A two-helix minibinder against an Erysipelotrichales transcriptional repressor

An arginine stands out from one helix of the target, a transcriptional repressor from Erysipelotrichales, with a tyrosine beside it and a glycine one turn away. A 65-residue minibinder lays two helices across this patch. All structures and binding effects here come from computation, and none has been measured.

The target sequence is MAVKIRQSKQRDAILAILRQSTAHPTAEDVYKQAREELPDISLGTVYRNLNFLADHNLIRRVKTKDNTVHFDGNMTPHYHFVCENCGQIYDIFPTTDATAKLISEVEMTGHKVHYSSINFVGLCAECANTLEVQEHELKEH

The starting binder is SLIEEVKILVDILEAANPFLQDLLDEMEDEGLKGTEEYKKTKKIFEIIDKAYVEAIRLLEFLESQ

This is the structural model for those sequences.
């Protein structure tokens, strides 16, 4: 029996914003964009619809180090890298069967995996390079 | 725990949002937009909407500790 998700004008607009975005917006970012089409929409209504969509696996939540919730409308299998310095969230698309191997190991114990997610946390390439350059300049001076 | 109590508060305020939107929509369909009853109902919706957002922010703050 398939769960039917009731569509609404407000919910459809919010889902479209997420499905077209690669920026991993917050609820406030979605709210600002949604008001362009639906000028009377409230921030609480945006939060409610985002939480509904996430709870029904139509979008995903991505949390940063400060526990700020970002949203991702891309439901294809992928992971995220979160930079601790600049706060950027990057999509990581597996190029190998590594995900399948991890899922297989879980399922060998008798579990059934419906989805998986992995968040990598560290310094993005730009921040890591900037810090390395700064450290070299300090040592040389 | 305080986090569990705030989660309950968030759930309560979340349920009020669509109820008040439906009520305001029904009042508009009955031609009551612009009446004092409608204005008061809309003010209640706005207060509850803001309280809901603040309850979510409180939960996020507590979970970041």

The binder's helix 1 meets the target's T45 and R48, while helix 2 runs past S42, L43, G44, Y47 and R48. Every mutation is in the binder, and each mutant is built from and compared with the current lead, initially the starting design.

P18E gives a better predicted binder. Proline and glutamate both rest against the target's R48 from helix 1. Elsewhere, the binder's D49 gains packing on G44 and a hydrogen bond to the T45 backbone, while its N17 loses a bond to T45. Proline lacks the backbone NH that a helix uses, so its removal may let the helix settle better. P18E is carried forward.

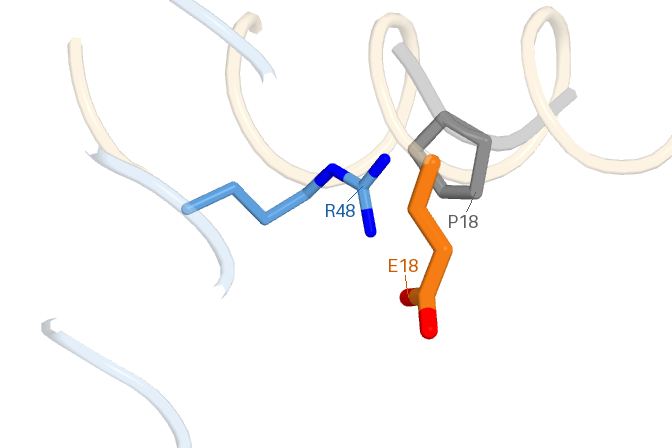
P18E beside the target's R48, with the old side chain in gray, the new one in orange and target residues in blue. Dashes in these pictures mark polar contacts in a single prediction; the description keeps to bonds found in a majority of the models.

The D49N mutant is predicted to associate far less readily than the current lead. D49, on helix 2, hydrogen bonds to the target's S42 and the backbone of G44 and T45. With asparagine, the model finds no reliable placement for the binder. Exposed backbone NH groups at the start of a helix suit a carboxylate, which probably explains why a neutral amide substitutes poorly.

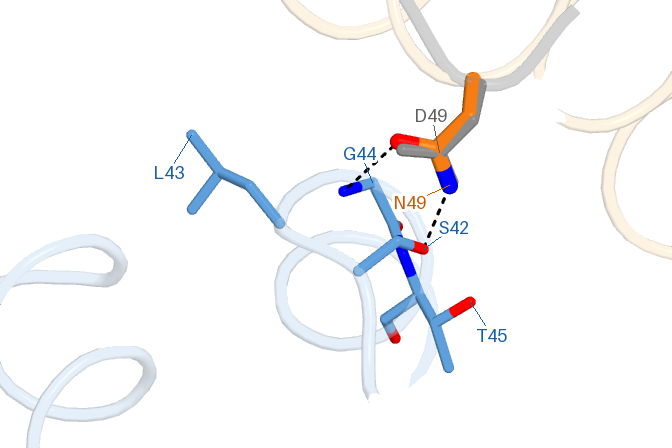
D49N with the target's S42, L43, G44 and T45.

In this model, E14D appears to leave binding about the same. Either acid on helix 1 lies against the target's R48, so length seems to matter little here. The binder's D22 and D25 pick up contacts with the target's Q7 and R6, to no net benefit, and E14 stays.

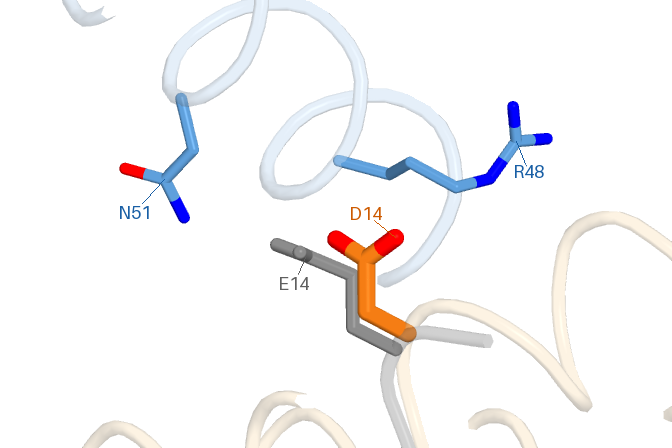
E14D near the target's R48 and N51.

Next is D49S, which yields a far looser predicted binder than the current lead. The bound arrangement becomes too uncertain to read contacts from. Serine is short and uncharged, and presumably cannot replace aspartate's bonds to the target's S42, G44 and T45.

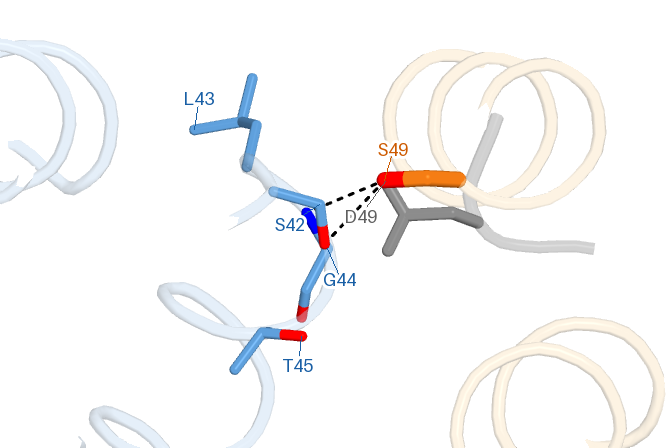
D49S with the target's S42, L43, G44 and T45.

The V53L mutant is expected to be neither stronger nor weaker. On helix 2, valine packs against the target's L43 and Y47, and leucine also reaches G44. The binder's Q21 and D25 gain contacts with Q10. Its R57 loses a salt bridge to the target's E28, while the binder's own E28 forms one with the target's K9. These changes may offset one another, and valine remains.

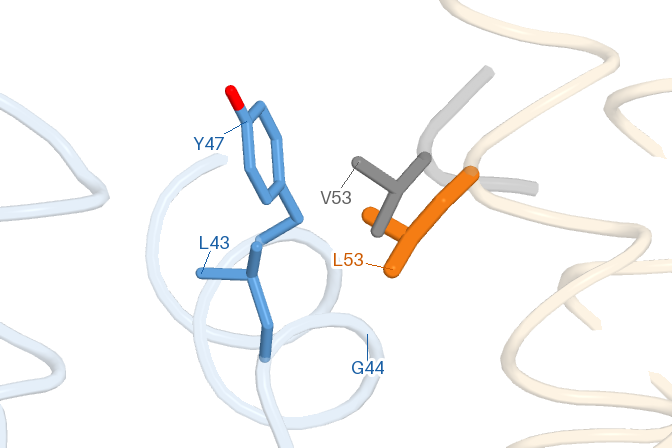
V53L beside the target's L43, G44 and Y47.

Q21E improves predicted binding. Glutamine on helix 1 hydrogen bonds only to the target's T45. Glutamate keeps that bond, packs against T45, bonds to Q10 and forms a salt bridge with R48. Nearby, the binder's D22 and D25 gain contact with the target's V3, and D22 bonds to Q7. The likely advantage is a negative charge added beside an arginine with little change in shape. Q21E joins the current lead.

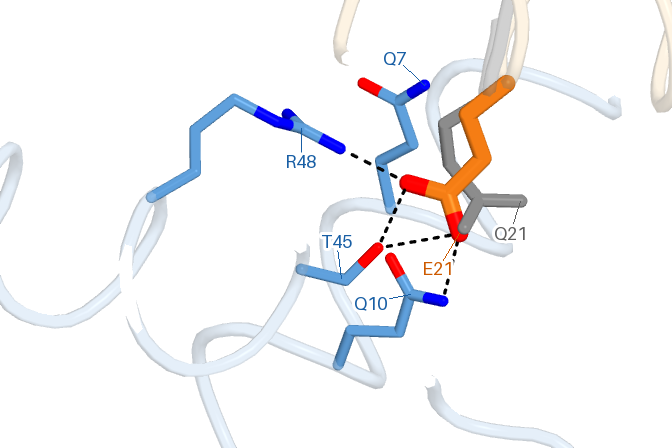
Q21E among the target's Q7, Q10, T45 and R48.

The D25W mutant is predicted to associate more readily than the current lead. Aspartate, a turn further along helix 1, touches the target's V3 and forms a salt bridge with R6. Tryptophan gives up that bridge but spreads across V3, R6, Q7 and Q10. A distant hydrogen bond from the binder's E63 backbone to the target's N67 also disappears. The broad ring seems to repay both losses, plausibly because even polar side chains offer carbon stems to pack against. The current lead becomes P18E+Q21E+D25W.

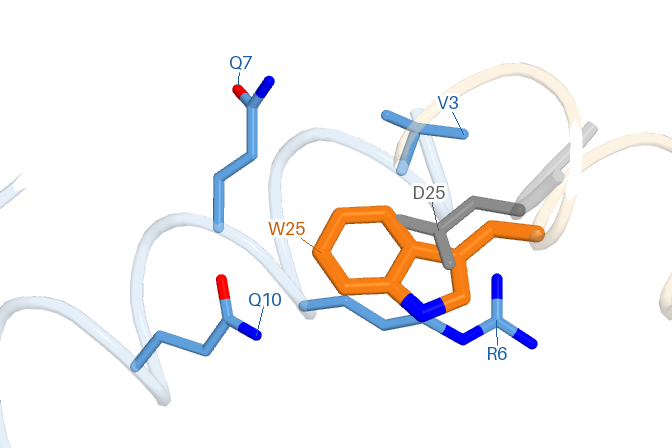
D25W against the target's V3, R6, Q7 and Q10.

On this background, D49N appears to leave the binder worse at binding in the model. Asparagine retains the hydrogen bonds to the target's S42 and G44 backbone but loses the packing on G44. The penalty is milder than before, perhaps because helix 1 now holds the complex in place. Similar hydrogen bonds still do not seem to replace the charge, so D49 stays.

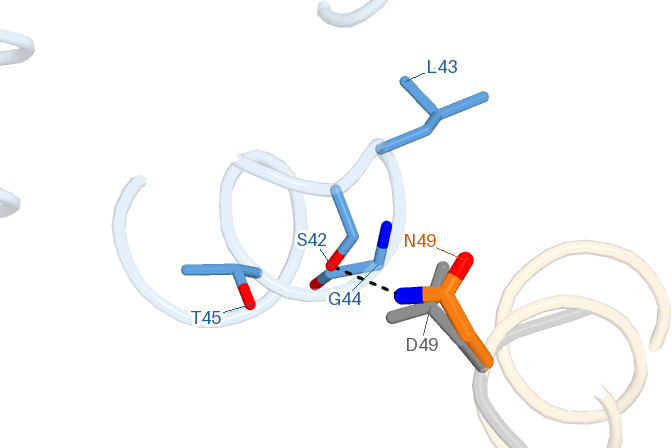
D49N in the P18E+Q21E+D25W design, with the target's S42, G44 and T45.

With Y52R, the result is a far looser predicted binder. Tyrosine on helix 2 lies over the target's G44 and R48, and the mutant has no dependable bound position. Glycine leaves room for a flat ring. Arginine removes that ring and probably brings a repelling positive charge up to R48.

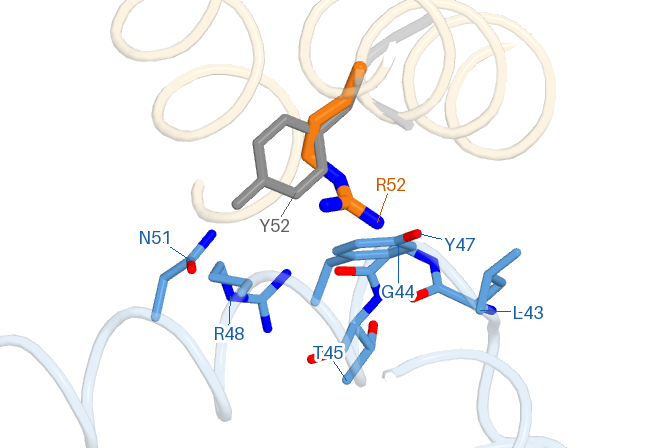
Y52R laid onto the earlier design's pose, with the target's G44, Y47 and R48.

The D49S mutant, built from the current lead, is the weaker binder by prediction. Serine only grazes the target's S42 and G44, where aspartate makes hydrogen bonds. As with asparagine, the added helix 1 contacts may cushion the loss without making up for it.

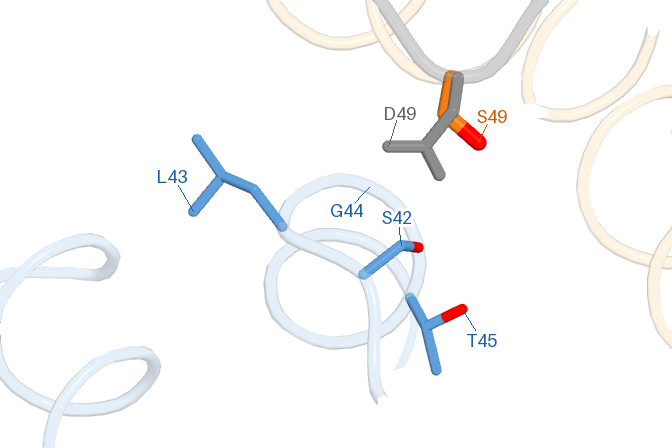
D49S in the P18E+Q21E+D25W design, with the target's S42, G44 and T45.

Y52Q makes a worse predicted binder. Glutamine still touches the target's G44 and adds a hydrogen bond to its backbone, while the binder's E14 gains one to N51. However, tyrosine's packing on R48 is gone. The new bonds apparently cannot replace a ring lying against the arginine, and Y52 is retained.

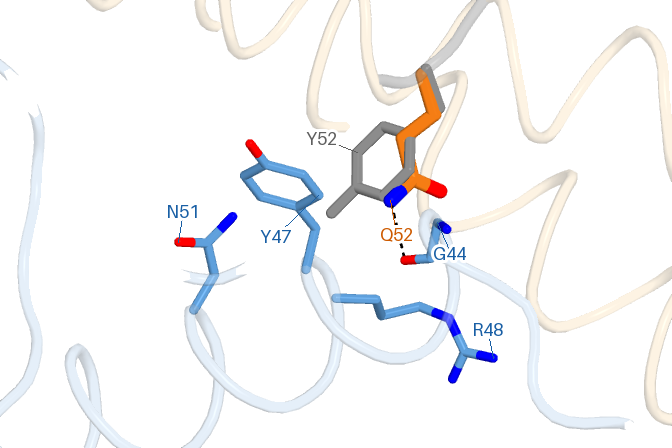
Y52Q near the target's G44, Y47, R48 and N51.

The E63S mutant is expected to associate about as readily as the current lead. Near the end of helix 2, the binder's glutamate forms a salt bridge with the target's K63, whereas serine merely brushes N67. A bridge at the rim, probably exposed to water, seems to contribute little. E63 is left in place.

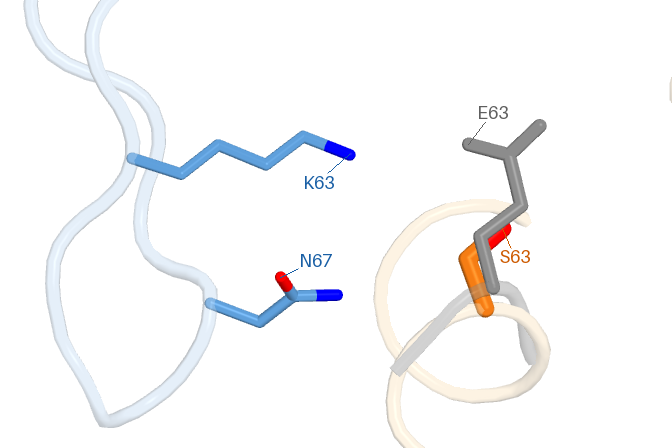
E63S beside the target's K63 and N67.

In the model, S64N leaves binding essentially unchanged. At the tip of helix 2, serine and asparagine both touch and hydrogen bond to the target's N67. Either small polar residue appears to serve, and serine stays.

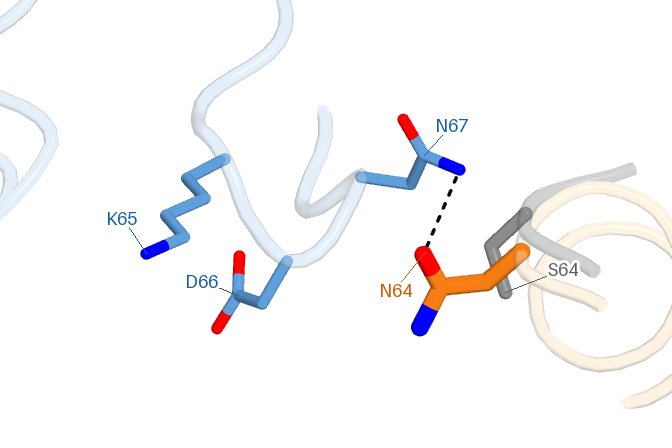
S64N near the target's K65, D66 and N67.

I56V produces about as tight a predicted binder as the current lead. Both branched hydrophobic side chains pack from helix 2 onto the target's Y47, suggesting that isoleucine's extra carbon adds little. The mutation is not kept.

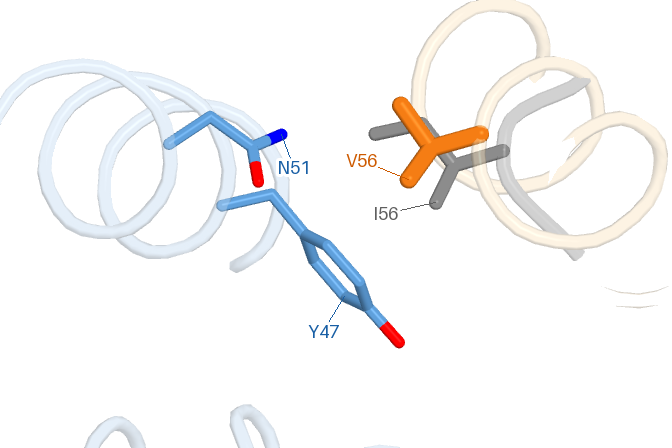
I56V beside the target's Y47 and N51.

The E21D mutant is computed to be the weaker binder. Aspartate keeps the salt bridge to the target's R48 and gains contacts with R6, but loses glutamate's hold on Q10 and T45. The binder's W25 also slips off Q7 and Q10, and its D29 loses a bridge to R6, though its E26 now touches V3. Position 21 seems to need reach as well as charge, so glutamate remains.

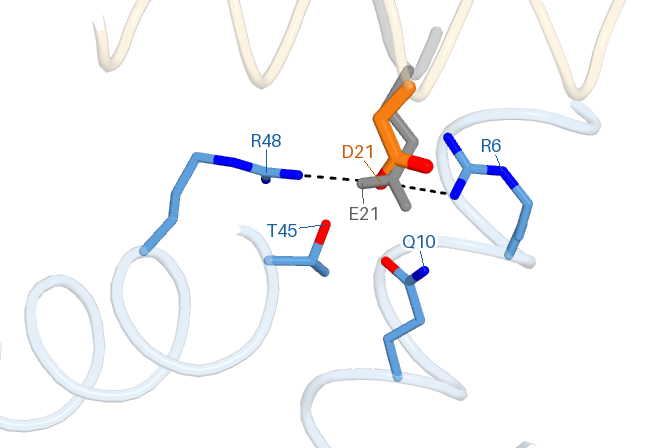
E21D among the target's R6, Q10, T45 and R48.

E60N brings no real change in predicted binding. Glutamate, late in helix 2, rests on the target's V69, which asparagine hardly reaches. This peripheral contact looks dispensable, and the current lead stands.

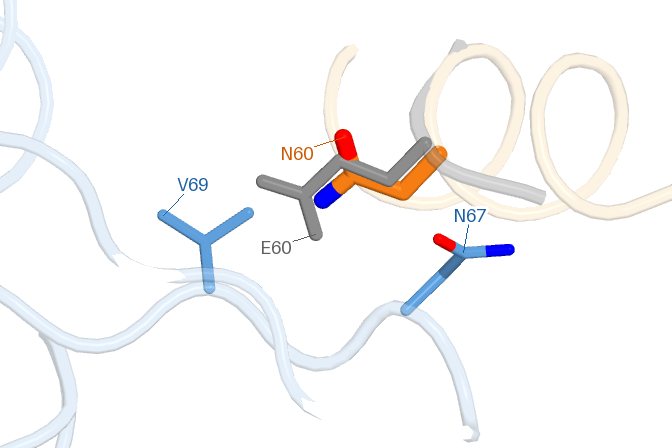
E60N near the target's N67 and V69.

The N17Y mutant is predicted to associate far less readily. Asparagine on helix 1 hydrogen bonds to the target's R48. Tyrosine instead bonds to S42 and T45 and packs on G44 and T45, and the binder's E18 gains a salt bridge to R48. Meanwhile, its E21 loses the Q10 bond and T45 packing, and its D22 loses the Q7 bond. The bulky ring may push helix 1 out of position, at a cost its own contacts cannot cover. N17 stays.

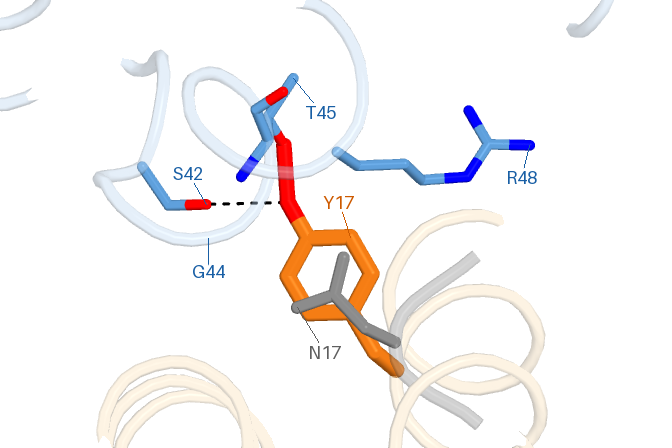
N17Y with the target's S42, G44, T45 and R48.

In this model, E18M appears to leave the binder no better or worse at binding. Methionine lies against the target's R48 just as glutamate does. This suggests that the earlier gain at position 18 owes more to removing proline than to adding charge. Glutamate is retained.

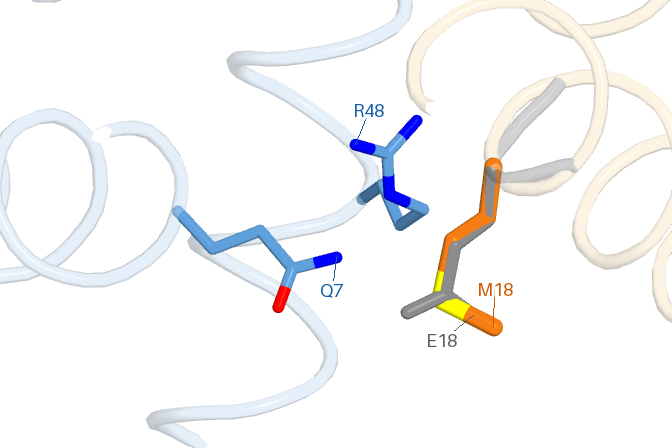
E18M near the target's Q7 and R48.

With Y52F, the predicted grip is about as tight as the current lead's. Phenylalanine keeps the packing on the target's G44 and R48 and also touches Y47. The binder's E14 and D49 gain hydrogen bonds to N51 and the T45 backbone, without a net advantage. Taken with the arginine and glutamine mutants, this suggests that the ring matters and the hydroxyl is optional. Y52F is not carried forward.

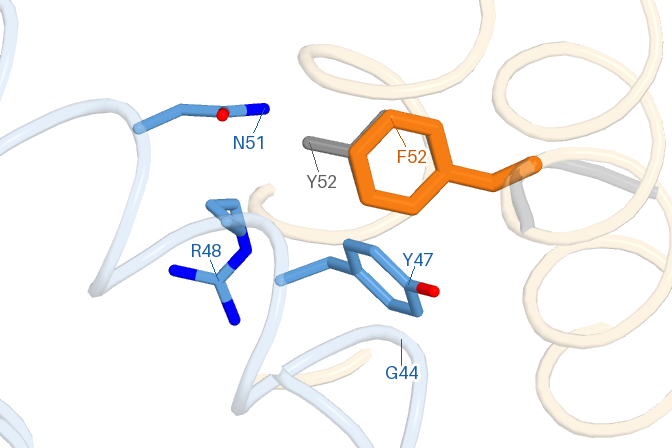
Y52F with the target's G44, Y47, R48 and N51.

The best design overall is P18E+Q21E+D25W, predicted to bind far better than the start, with a confidently modelled interface.

Its sequence is SLIEEVKILVDILEAANEFLEDLLWEMEDEGLKGTEEYKKTKKIFEIIDKAYVEAIRLLEFLESQ

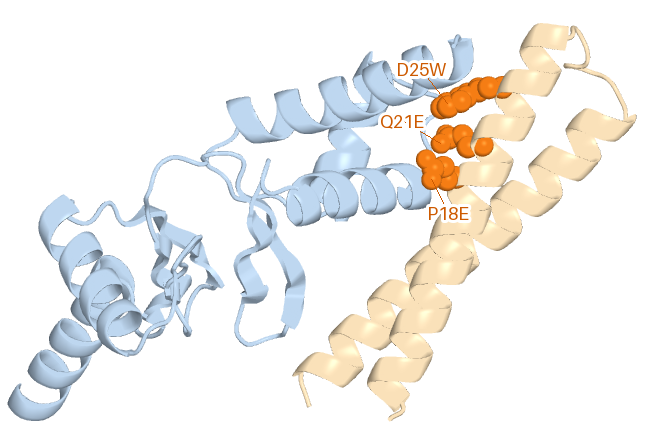
The whole final complex, with the target in pale blue, the binder in pale orange and side chains that differ from the start as orange spheres.

For this target, the predictions favor a binder anchored on both helices. Helix 2 does best with aspartate at 49, facing the target's S42 and G44 backbone, and an aromatic ring at 52, covering G44 and R48. Hydrophobic residues at 53 and 56 meet the target's Y47 and tolerate modest size changes. On helix 1, the predictions favor glutamate at 21, long enough to link the target's Q10, T45 and R48, and tryptophan at 25, across V3, R6, Q7 and Q10. They also favor a compact asparagine at 17 and a helix-friendly residue such as glutamate or methionine at 18.

Binder positions 14, 60, 63 and 64 accept the substitutions tried with little predicted effect. The choices to avoid, by these predictions, are a bulky ring at 17, proline at 18, a shortened or neutral side chain at 21, a neutral residue at 49, and loss of the ring at 52, especially to a positive charge beside the target's R48.